# A nanobody against an Actinomycetota antibiotic biosynthesis monooxygenase

The starting design is a nanobody (VHH) that sits against a helix and the neighboring surface of its target, an antibiotic biosynthesis monooxygenase from Actinomycetota.

Target sequence: MHTVIVTLKAQPGKGQVIVDALAASLPDTRAYAGCKLVETYVDEDDPDTIILWEKWDERASQGTYMAWRGTQTPSPELAGALAAAPTFVHYTLKPGV

Starting nanobody: QVQLVESGGGLVQAGGSLRLSCAASGFIDGIYQAGWYRQAPGKEREFVAAIEISVGMTYYADSVKGRFTISRDNAKNTVYLQMNSLKPEDTAVYYCAVLVLEGPGSGYQTTYWGQGTQVTVSS

In silico complex, binder last:
């Protein structure tokens, strides 16, 4: 089980636009081979900062998903609302901590 | 903005080997992943292999695992696909692609494609 945290920074006041665009696109992400969980969180103190918490069977599953995303048409709503390039951070679970 | 030049395709007998190269030029900042895709006649373009440019993590389609190896030379802005133990079903046009994560006003990510190079594996 592999964890990825994606951070999306919205343009000022456009956090909800990001959330709505994700609601439309994340069903496809959840259906992709090896995806186990995708949850969306909004920073309580900054509604323009959004995090995806993703769990995949392995890192390669997420890597091949990104390759597949690269062949798909981008969401214009998501593109129009971002303030910065998304960041992806890969994590190792530490059991018993 | 990114220009890709592929080379190394050709005709080879089954069991043979080929090495594809893809050299990137132009504005190359922000490349997250580079990879190879292929399209056989009457089929959709399919993923073959990819490499994360900064960390070197590699990914392979199940159909090519153990036979193909993707690698990079960041000093030359070039990725390679070593194709061993080639089979007739590997026959396709092979495309290099780079995935760029882009910031404001972008499509979240943009993929730049090469022109493709033919690989033909005879039985």
């Amino acid at each position: 089980m592999h964890t990825v945290i994606v951070t999306l920074k919205a343009q000022p006041g456009k956090g909800q636009v990001i959330v709505d665009a994700l609601a439309a696109s994340l069903p496809d992400t959840r259906a992709y081979a090896g995806c186990k969980l995708v949850e969306t969180y909004v920073d309580e103190d900054d509604p323009d900062t959004i995090i995806l918490w993703e769990k995949w069977d392995e890192r390669a599953s997420q890597g091949t998903y990104m390759a597949w995303r690269g062949t798909q048409t981008p969401s214009p709503e998501l593109a129009g609302a971002l303030a910065a390039a998304p960041t992806f951070v890969h994590y190792t679970l530490k059991p018993g901590v | 903005q990114v220009q890709l030049v592929e080379s190394g395709g050709g005709l080879v007998q089954a069991g043979g080997s080929l090495r594809l190269s893809c050299a990137a030029s132009g504005f190359i900042d922000g490349i997250y992943q580079a990879g190879w895709y292929r399209q056989a006649p009457g089929k959709e373009r399919e993923f073959v292999a990819a490499i994360e440019i900064s960390v070197g993590m590699t990914y392979y389609a199940d159909s090519v695992k153990g036979r193909f190896t993707i690698s990079r030379d960041n000093a030359k802005n070039t990725v390679y696909l070593q194709m061993n133990s080639l089979k007739p079903e590997d026959t396709a046009v092979y495309y290099c692609a780079v995935l760029v994560l882009e910031g404001p006003g972008s499509g979240y990510q943009t993929t730049y494609w090469g022109q493709g190079t033919q690989v033909t594996v005879s039985s």

All structures here are modeled, and the binding effects estimated from them have not been tested experimentally. Numbering is sequential along each chain and follows no antibody scheme.

The nanobody's CDR1, CDR2 and framework lie along the target helix spanning Arg59 to Thr71. CDR3 also touches this helix and reaches a hydrophobic patch that includes target Leu8, Leu78, Leu82, Pro86 and Phe88. Each variant is made from, and compared with, the best design so far, called the baseline.

## The helix face and the surface around target Phe88

The first variant is p.Tyr32Gln/p.Leu101Arg. Binder Tyr32, in CDR1, rests on target Met66, and binder Leu101, in CDR3, on target Phe88. Predicted binding is greatly reduced. No reliable pose emerges, so new contacts cannot be read, but polar side chains plausibly suit these nonpolar partners poorly.

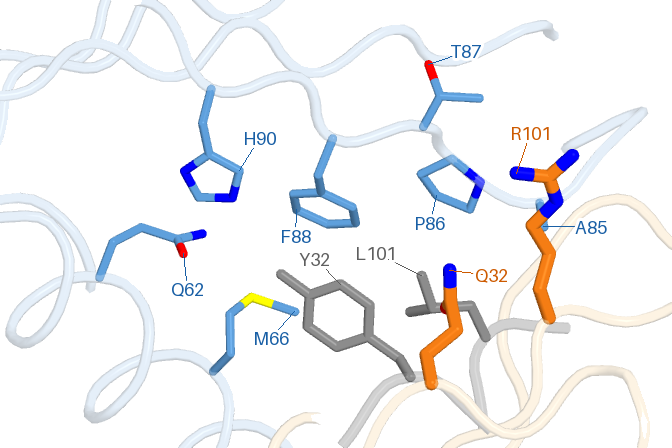
The sites of p.Tyr32Gln/p.Leu101Arg near target Met66 and Phe88, with old side chains gray, new ones orange and target residues blue. In every panel, a dashed line is a polar contact in that particular model; only those that persist from model to model count as bonds in the text.

On its own, p.Leu101Trp enlarges the side chain that meets target Phe88. This variant ranks worse. The tryptophan lies against target Ala85 and Pro86 instead, and the pose shifts: binder Tyr32 leaves target Met66, binder Tyr108 leaves target Leu78, and binder Gln33 loses its hydrogen bond to the backbone of target Gly63. The indole seems too bulky for the original fit.

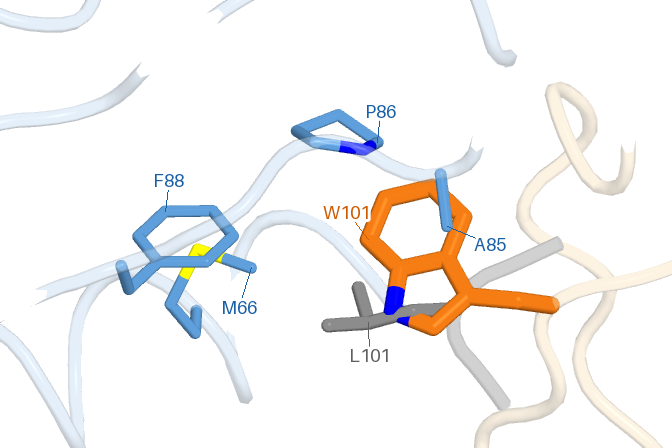
The p.Leu101Trp substitution beside target Ala85, Pro86 and Phe88.

In p.Tyr32Lys/p.Leu99Tyr, both original residues touch target Met66. The pair is expected to hurt binding. The new tyrosine keeps that contact, while the lysine finds no stable partner. Lost aromatic packing may be responsible, though the two effects cannot be separated.

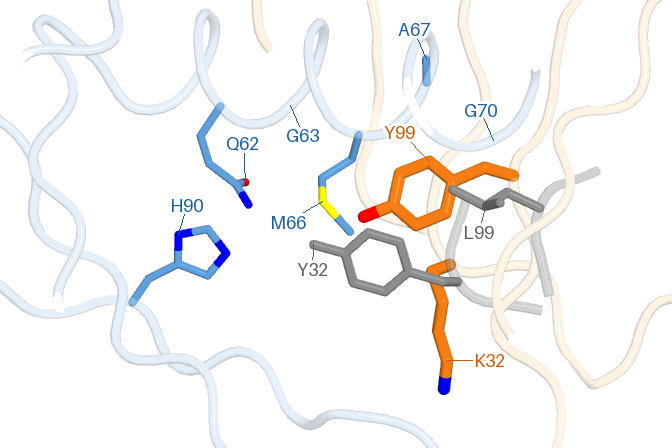
The p.Tyr32Lys/p.Leu99Tyr pair with target Met66, Ala67 and Gly70.

Further along CDR3, p.Pro104Met/p.Ser106Ile replaces a proline lying on target Ala83 and Ala84 and a serine grazing target Ala79. Predicted binding is essentially unchanged, and the baseline stays. The methionine only brushes target Gln11, Leu82 and Ala83, and the isoleucine target Ala79, so probably little of their hydrophobic surface is buried.

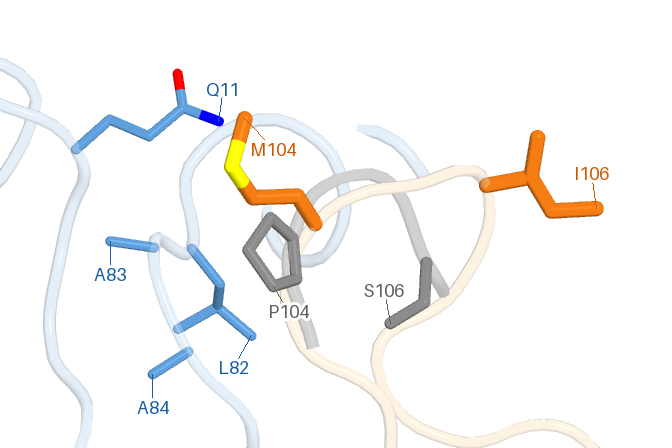
The p.Pro104Met/p.Ser106Ile pair near target Gln11, Leu82, Ala83 and Ala84.

Variant p.Tyr32Met/p.Tyr59Trp alters the tyrosine on target Met66 and a CDR2 tyrosine covering target Ala60 and Gly63. It is predicted to weaken binding. Both new residues keep those partners, and the tryptophan adds a hydrogen bond to target Thr64. However, binder Phe47 loses target Thr64, while binder Thr111 moves its hydrogen bond from the backbone of target Gly70 to that of Ala67 and picks up target Thr71. These rearrangements may outweigh the added bond.

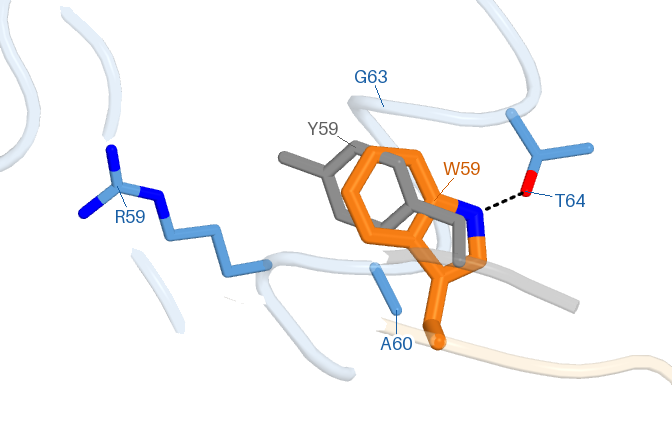
The p.Tyr59Trp substitution over target Ala60, Gly63 and Thr64.

Next, p.Tyr59Glu/p.Leu101Trp changes the ring on target Ala60 and Gly63 along with the leucine on target Phe88. It ranks far worse, and the complex cannot be modeled with confidence. Since the tryptophan alone does less harm, the glutamate probably adds a penalty, perhaps by placing charge on a nonpolar spot.

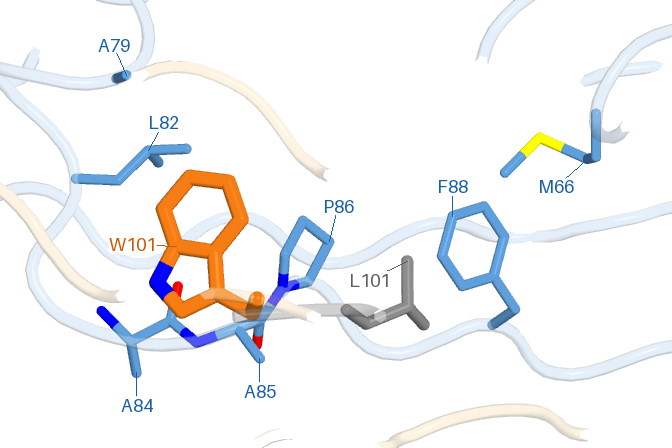
The p.Leu101Trp site with target Met66, Ala85, Pro86 and Phe88.

With p.Leu101Tyr, a phenol ring replaces the leucine against target Phe88. Predicted binding is reduced. The tyrosine keeps that partner and adds target Ala85 and Pro86, but binder Gln33 again loses its bond to target Gly63, and binder Tyr108 loses target Leu82. As with tryptophan, extra bulk here appears to disturb contacts elsewhere.

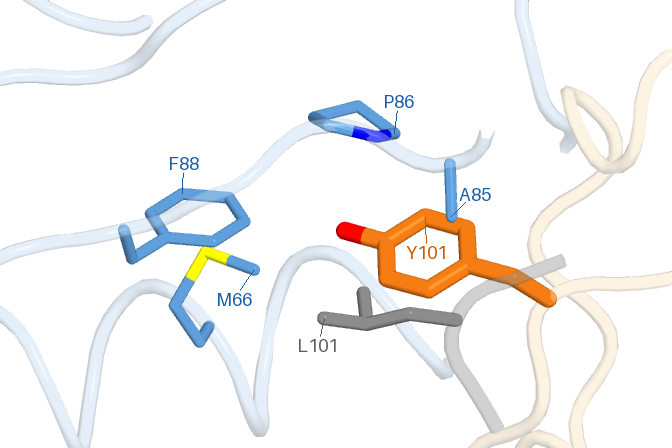
The p.Leu101Tyr substitution next to target Ala85, Pro86 and Phe88.

Variant p.Tyr32Phe/p.Tyr59Asn removes the hydroxyl from the ring on target Met66 and exchanges the ring on target Ala60 and Gly63 for a small amide. It is predicted to diminish binding sharply, and no dependable pose is found. Losing nonpolar cover over the helix is a plausible cause, but neither substitution is tried alone.

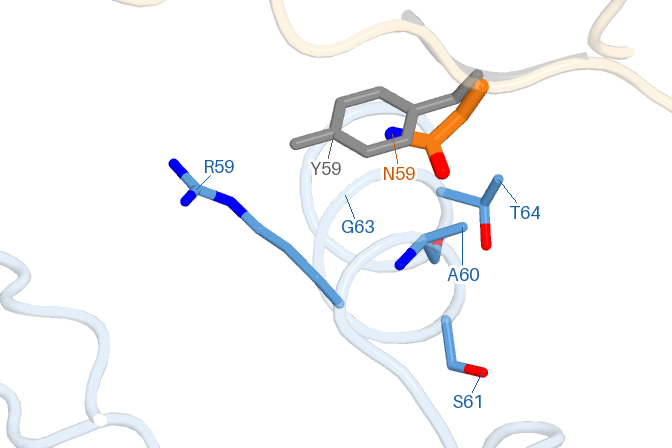
The p.Tyr59Asn site near target Ala60 and Gly63, with the variant laid onto the baseline's pose.

## CDR3 at target Arg69 and the hydrophobic patch

In CDR3, p.Gln109Leu replaces a glutamine that leans on target Arg69. It is predicted to strengthen binding and becomes the baseline. The leucine retains that contact and also reaches target Met66. A nonpolar branch likely suits both the methionine and the aliphatic stem of the arginine.

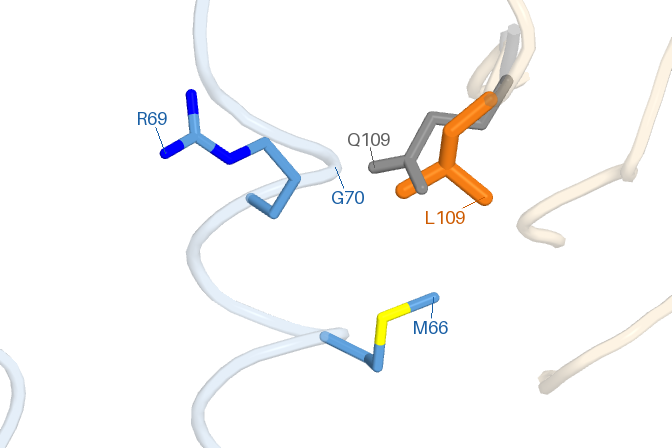
The p.Gln109Leu substitution beside target Met66, Arg69 and Gly70.

Its neighbor changes in p.Tyr108Lys, where the baseline's ring contacts target Leu78, Leu82 and Pro86. Predicted binding is severely reduced. The lysine gives up those partners and lies only against target Ala79, suggesting that a flexible, charged chain cannot stand in for a ring on this patch.

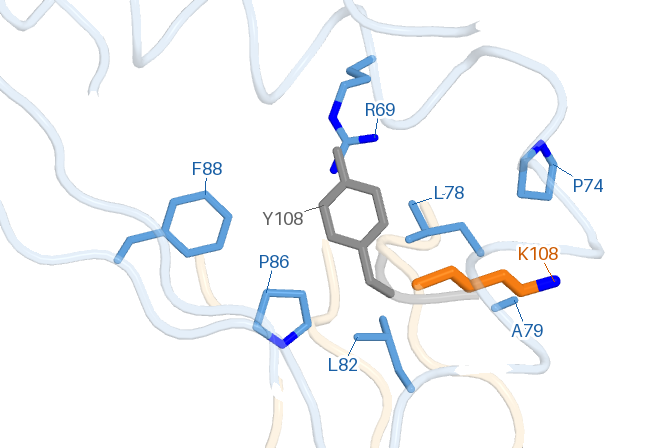
The p.Tyr108Lys substitution among target Leu78, Ala79, Leu82 and Pro86.

## CDR2 and the middle of CDR3

Variant p.Tyr59Leu replaces the binder tyrosine that now touches target Arg59, Ala60 and Gly63. It is expected to help, and it joins p.Gln109Leu in the baseline. The leucine still covers target Ala60 and Gly63, and no new contact explains the gain. A compact nonpolar group may simply fit these small residues better, consistent with the poorer paired variants carrying tryptophan, glutamate or asparagine here.

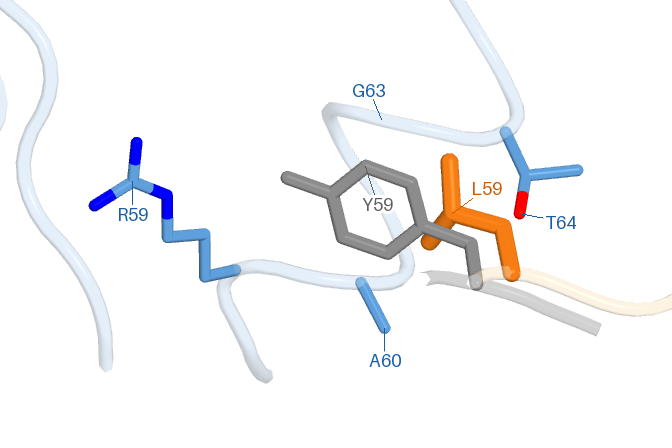
The p.Tyr59Leu substitution facing target Arg59, Ala60 and Gly63.

In p.Gly56Asp/p.Glu102Gly, the original glycine has no persistent target contact, and the glutamate skims target Leu82, Ala85 and Pro86. The variant ranks better, so both substitutions are carried forward. The aspartate also lacks a steady partner, and the new glycine just grazes target Ala85 and Pro86. Binder Tyr108 gains target Met66, while binder Pro104 loses target Ala83. Binder Tyr32 gives up contacts it had in the preceding baseline, a hydrogen bond to target Gln62 and packing with target Phe88. Removing a charge near the patch may let CDR3 settle, but the contacts give no clear explanation and neither substitution can claim the credit.

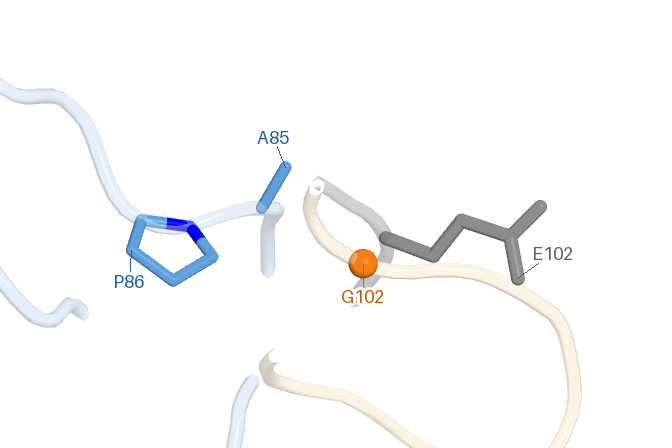
The p.Glu102Gly site next to target Ala85 and Pro86.

With p.Ser106Gly, a side chain that lightly touches target Ala79 is removed. The variant ranks about the same and is not kept. The light contact persists, and binder Tyr32 regains its bond to target Gln62. The serine side chain appears to contribute little.

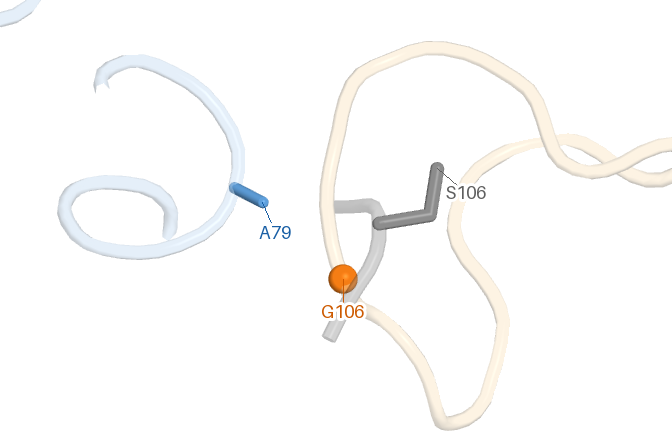
The p.Ser106Gly substitution near target Ala79.

Beside it, p.Gly105Ser adds a side chain where there is no lasting target contact. Predicted binding is about unchanged, and the baseline stands. The new serine brushes target Ala79 and binder Ser106 meets target Pro74, contacts that are probably too peripheral to matter.

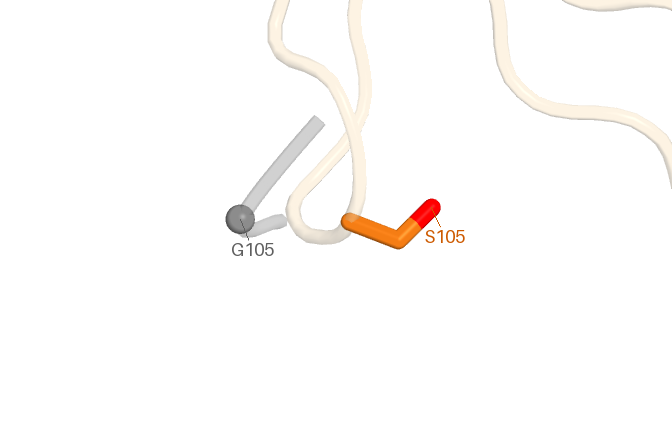
The p.Gly105Ser substitution, with no target residue close enough to draw.

## CDR3 between target Met66 and Pro86

Variant p.Leu109Phe puts a ring in place of the leucine bridging target Met66 and Arg69. It is predicted to weaken binding. The phenylalanine keeps both partners and binder Gln33 gains target Ala67, but binder Tyr108 loses target Met66. The larger group may crowd its neighbor.

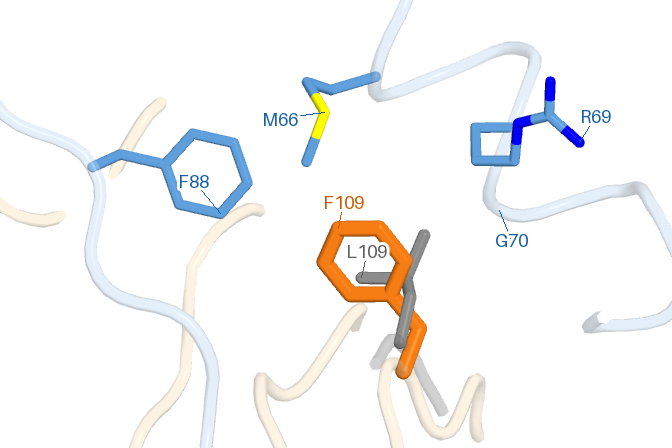
The p.Leu109Phe substitution with target Met66, Arg69 and Phe88.

In p.Gly102Tyr/p.Tyr108Phe, the original glycine grazes target Ala85 and Pro86, while the original tyrosine nestles among target Leu8, Met66, Leu78, Leu82, Pro86 and Phe88. The pair ranks far worse. Binder Tyr102 only skims target Ala84 to Pro86. Binder Phe108 gains target Ala79 but loses target Leu8, Met66 and Phe88, and binder Met57 leaves target Ala60. The missing hydroxyl, the loss of a flexible glycine, or both could alter how the ring sits.

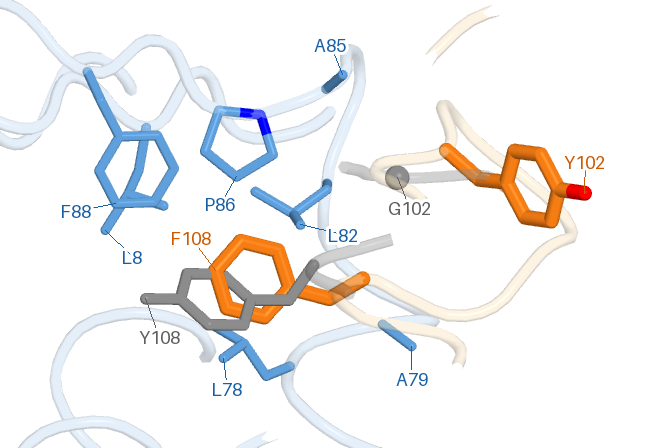
The p.Gly102Tyr/p.Tyr108Phe pair around target Leu8, Leu78, Leu82, Pro86 and Phe88.

With p.Tyr108Arg, arginine replaces the same tyrosine spanning the patch and target Met66. This is expected to hurt greatly. Only target Leu78 and Pro86 remain as its partners. As with lysine, the likely costs are lost packing and a charge in hydrophobic surroundings.

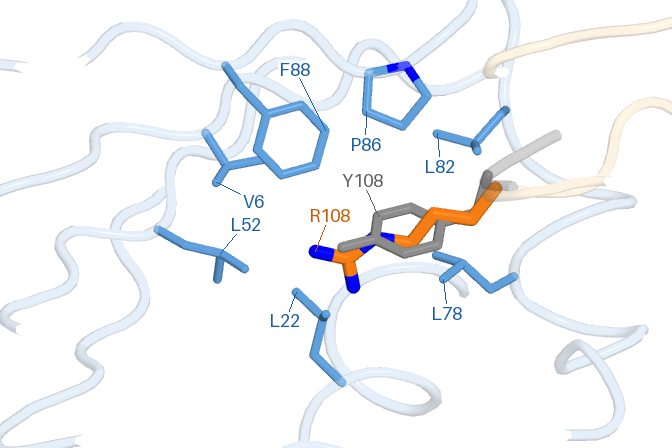
The p.Tyr108Arg substitution among target Leu78, Leu82, Pro86 and Phe88.

## The whole interface

The best design is p.Gly56Asp/p.Tyr59Leu/p.Glu102Gly/p.Gln109Leu. It ranks far better than the start, and its interface is modeled with confidence.

Final nanobody: QVQLVESGGGLVQAGGSLRLSCAASGFIDGIYQAGWYRQAPGKEREFVAAIEISVDMTLYADSVKGRFTISRDNAKNTVYLQMNSLKPEDTAVYYCAVLVLGGPGSGYLTTYWGQGTQVTVSS

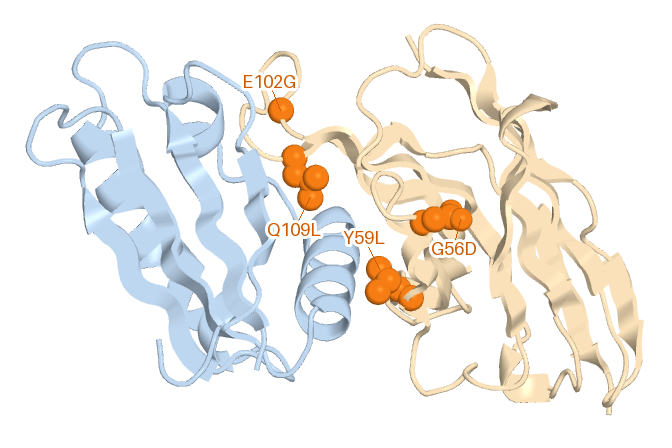
The final complex, with the target pale blue, the binder pale orange and side chains that differ from the start as orange spheres.

On the target's hydrophobic patch, the predictions favor tyrosine at binder position 108. They favor leucine at binder position 59 over target Ala60 and Gly63, at 101 against target Phe88, and at 109 across target Met66 and Arg69. Binder Asp56 and Gly102 are favored as a pair. Keeping binder Tyr32 on target Met66 also looks preferable, although it is never changed alone.

Other modeled contacts along the helix come from residues that are never varied. Binder Glu52 forms a salt bridge with target Arg59. Binder Gln33, Tyr37 and Thr111 hydrogen-bond to the target backbone at Gly63, Ala67 and Gly70, respectively, and framework Phe47 and Trp113 add packing.

The predictions argue against positive charge at binder position 108, against aromatic bulk at 101 and 109, and, from paired substitutions only, against glutamate, asparagine or tryptophan at 59. The changes tried at binder positions 104 to 106 make little difference. Overall, the models prefer moderately sized nonpolar side chains that fit their own sites and leave binder Tyr108 well seated.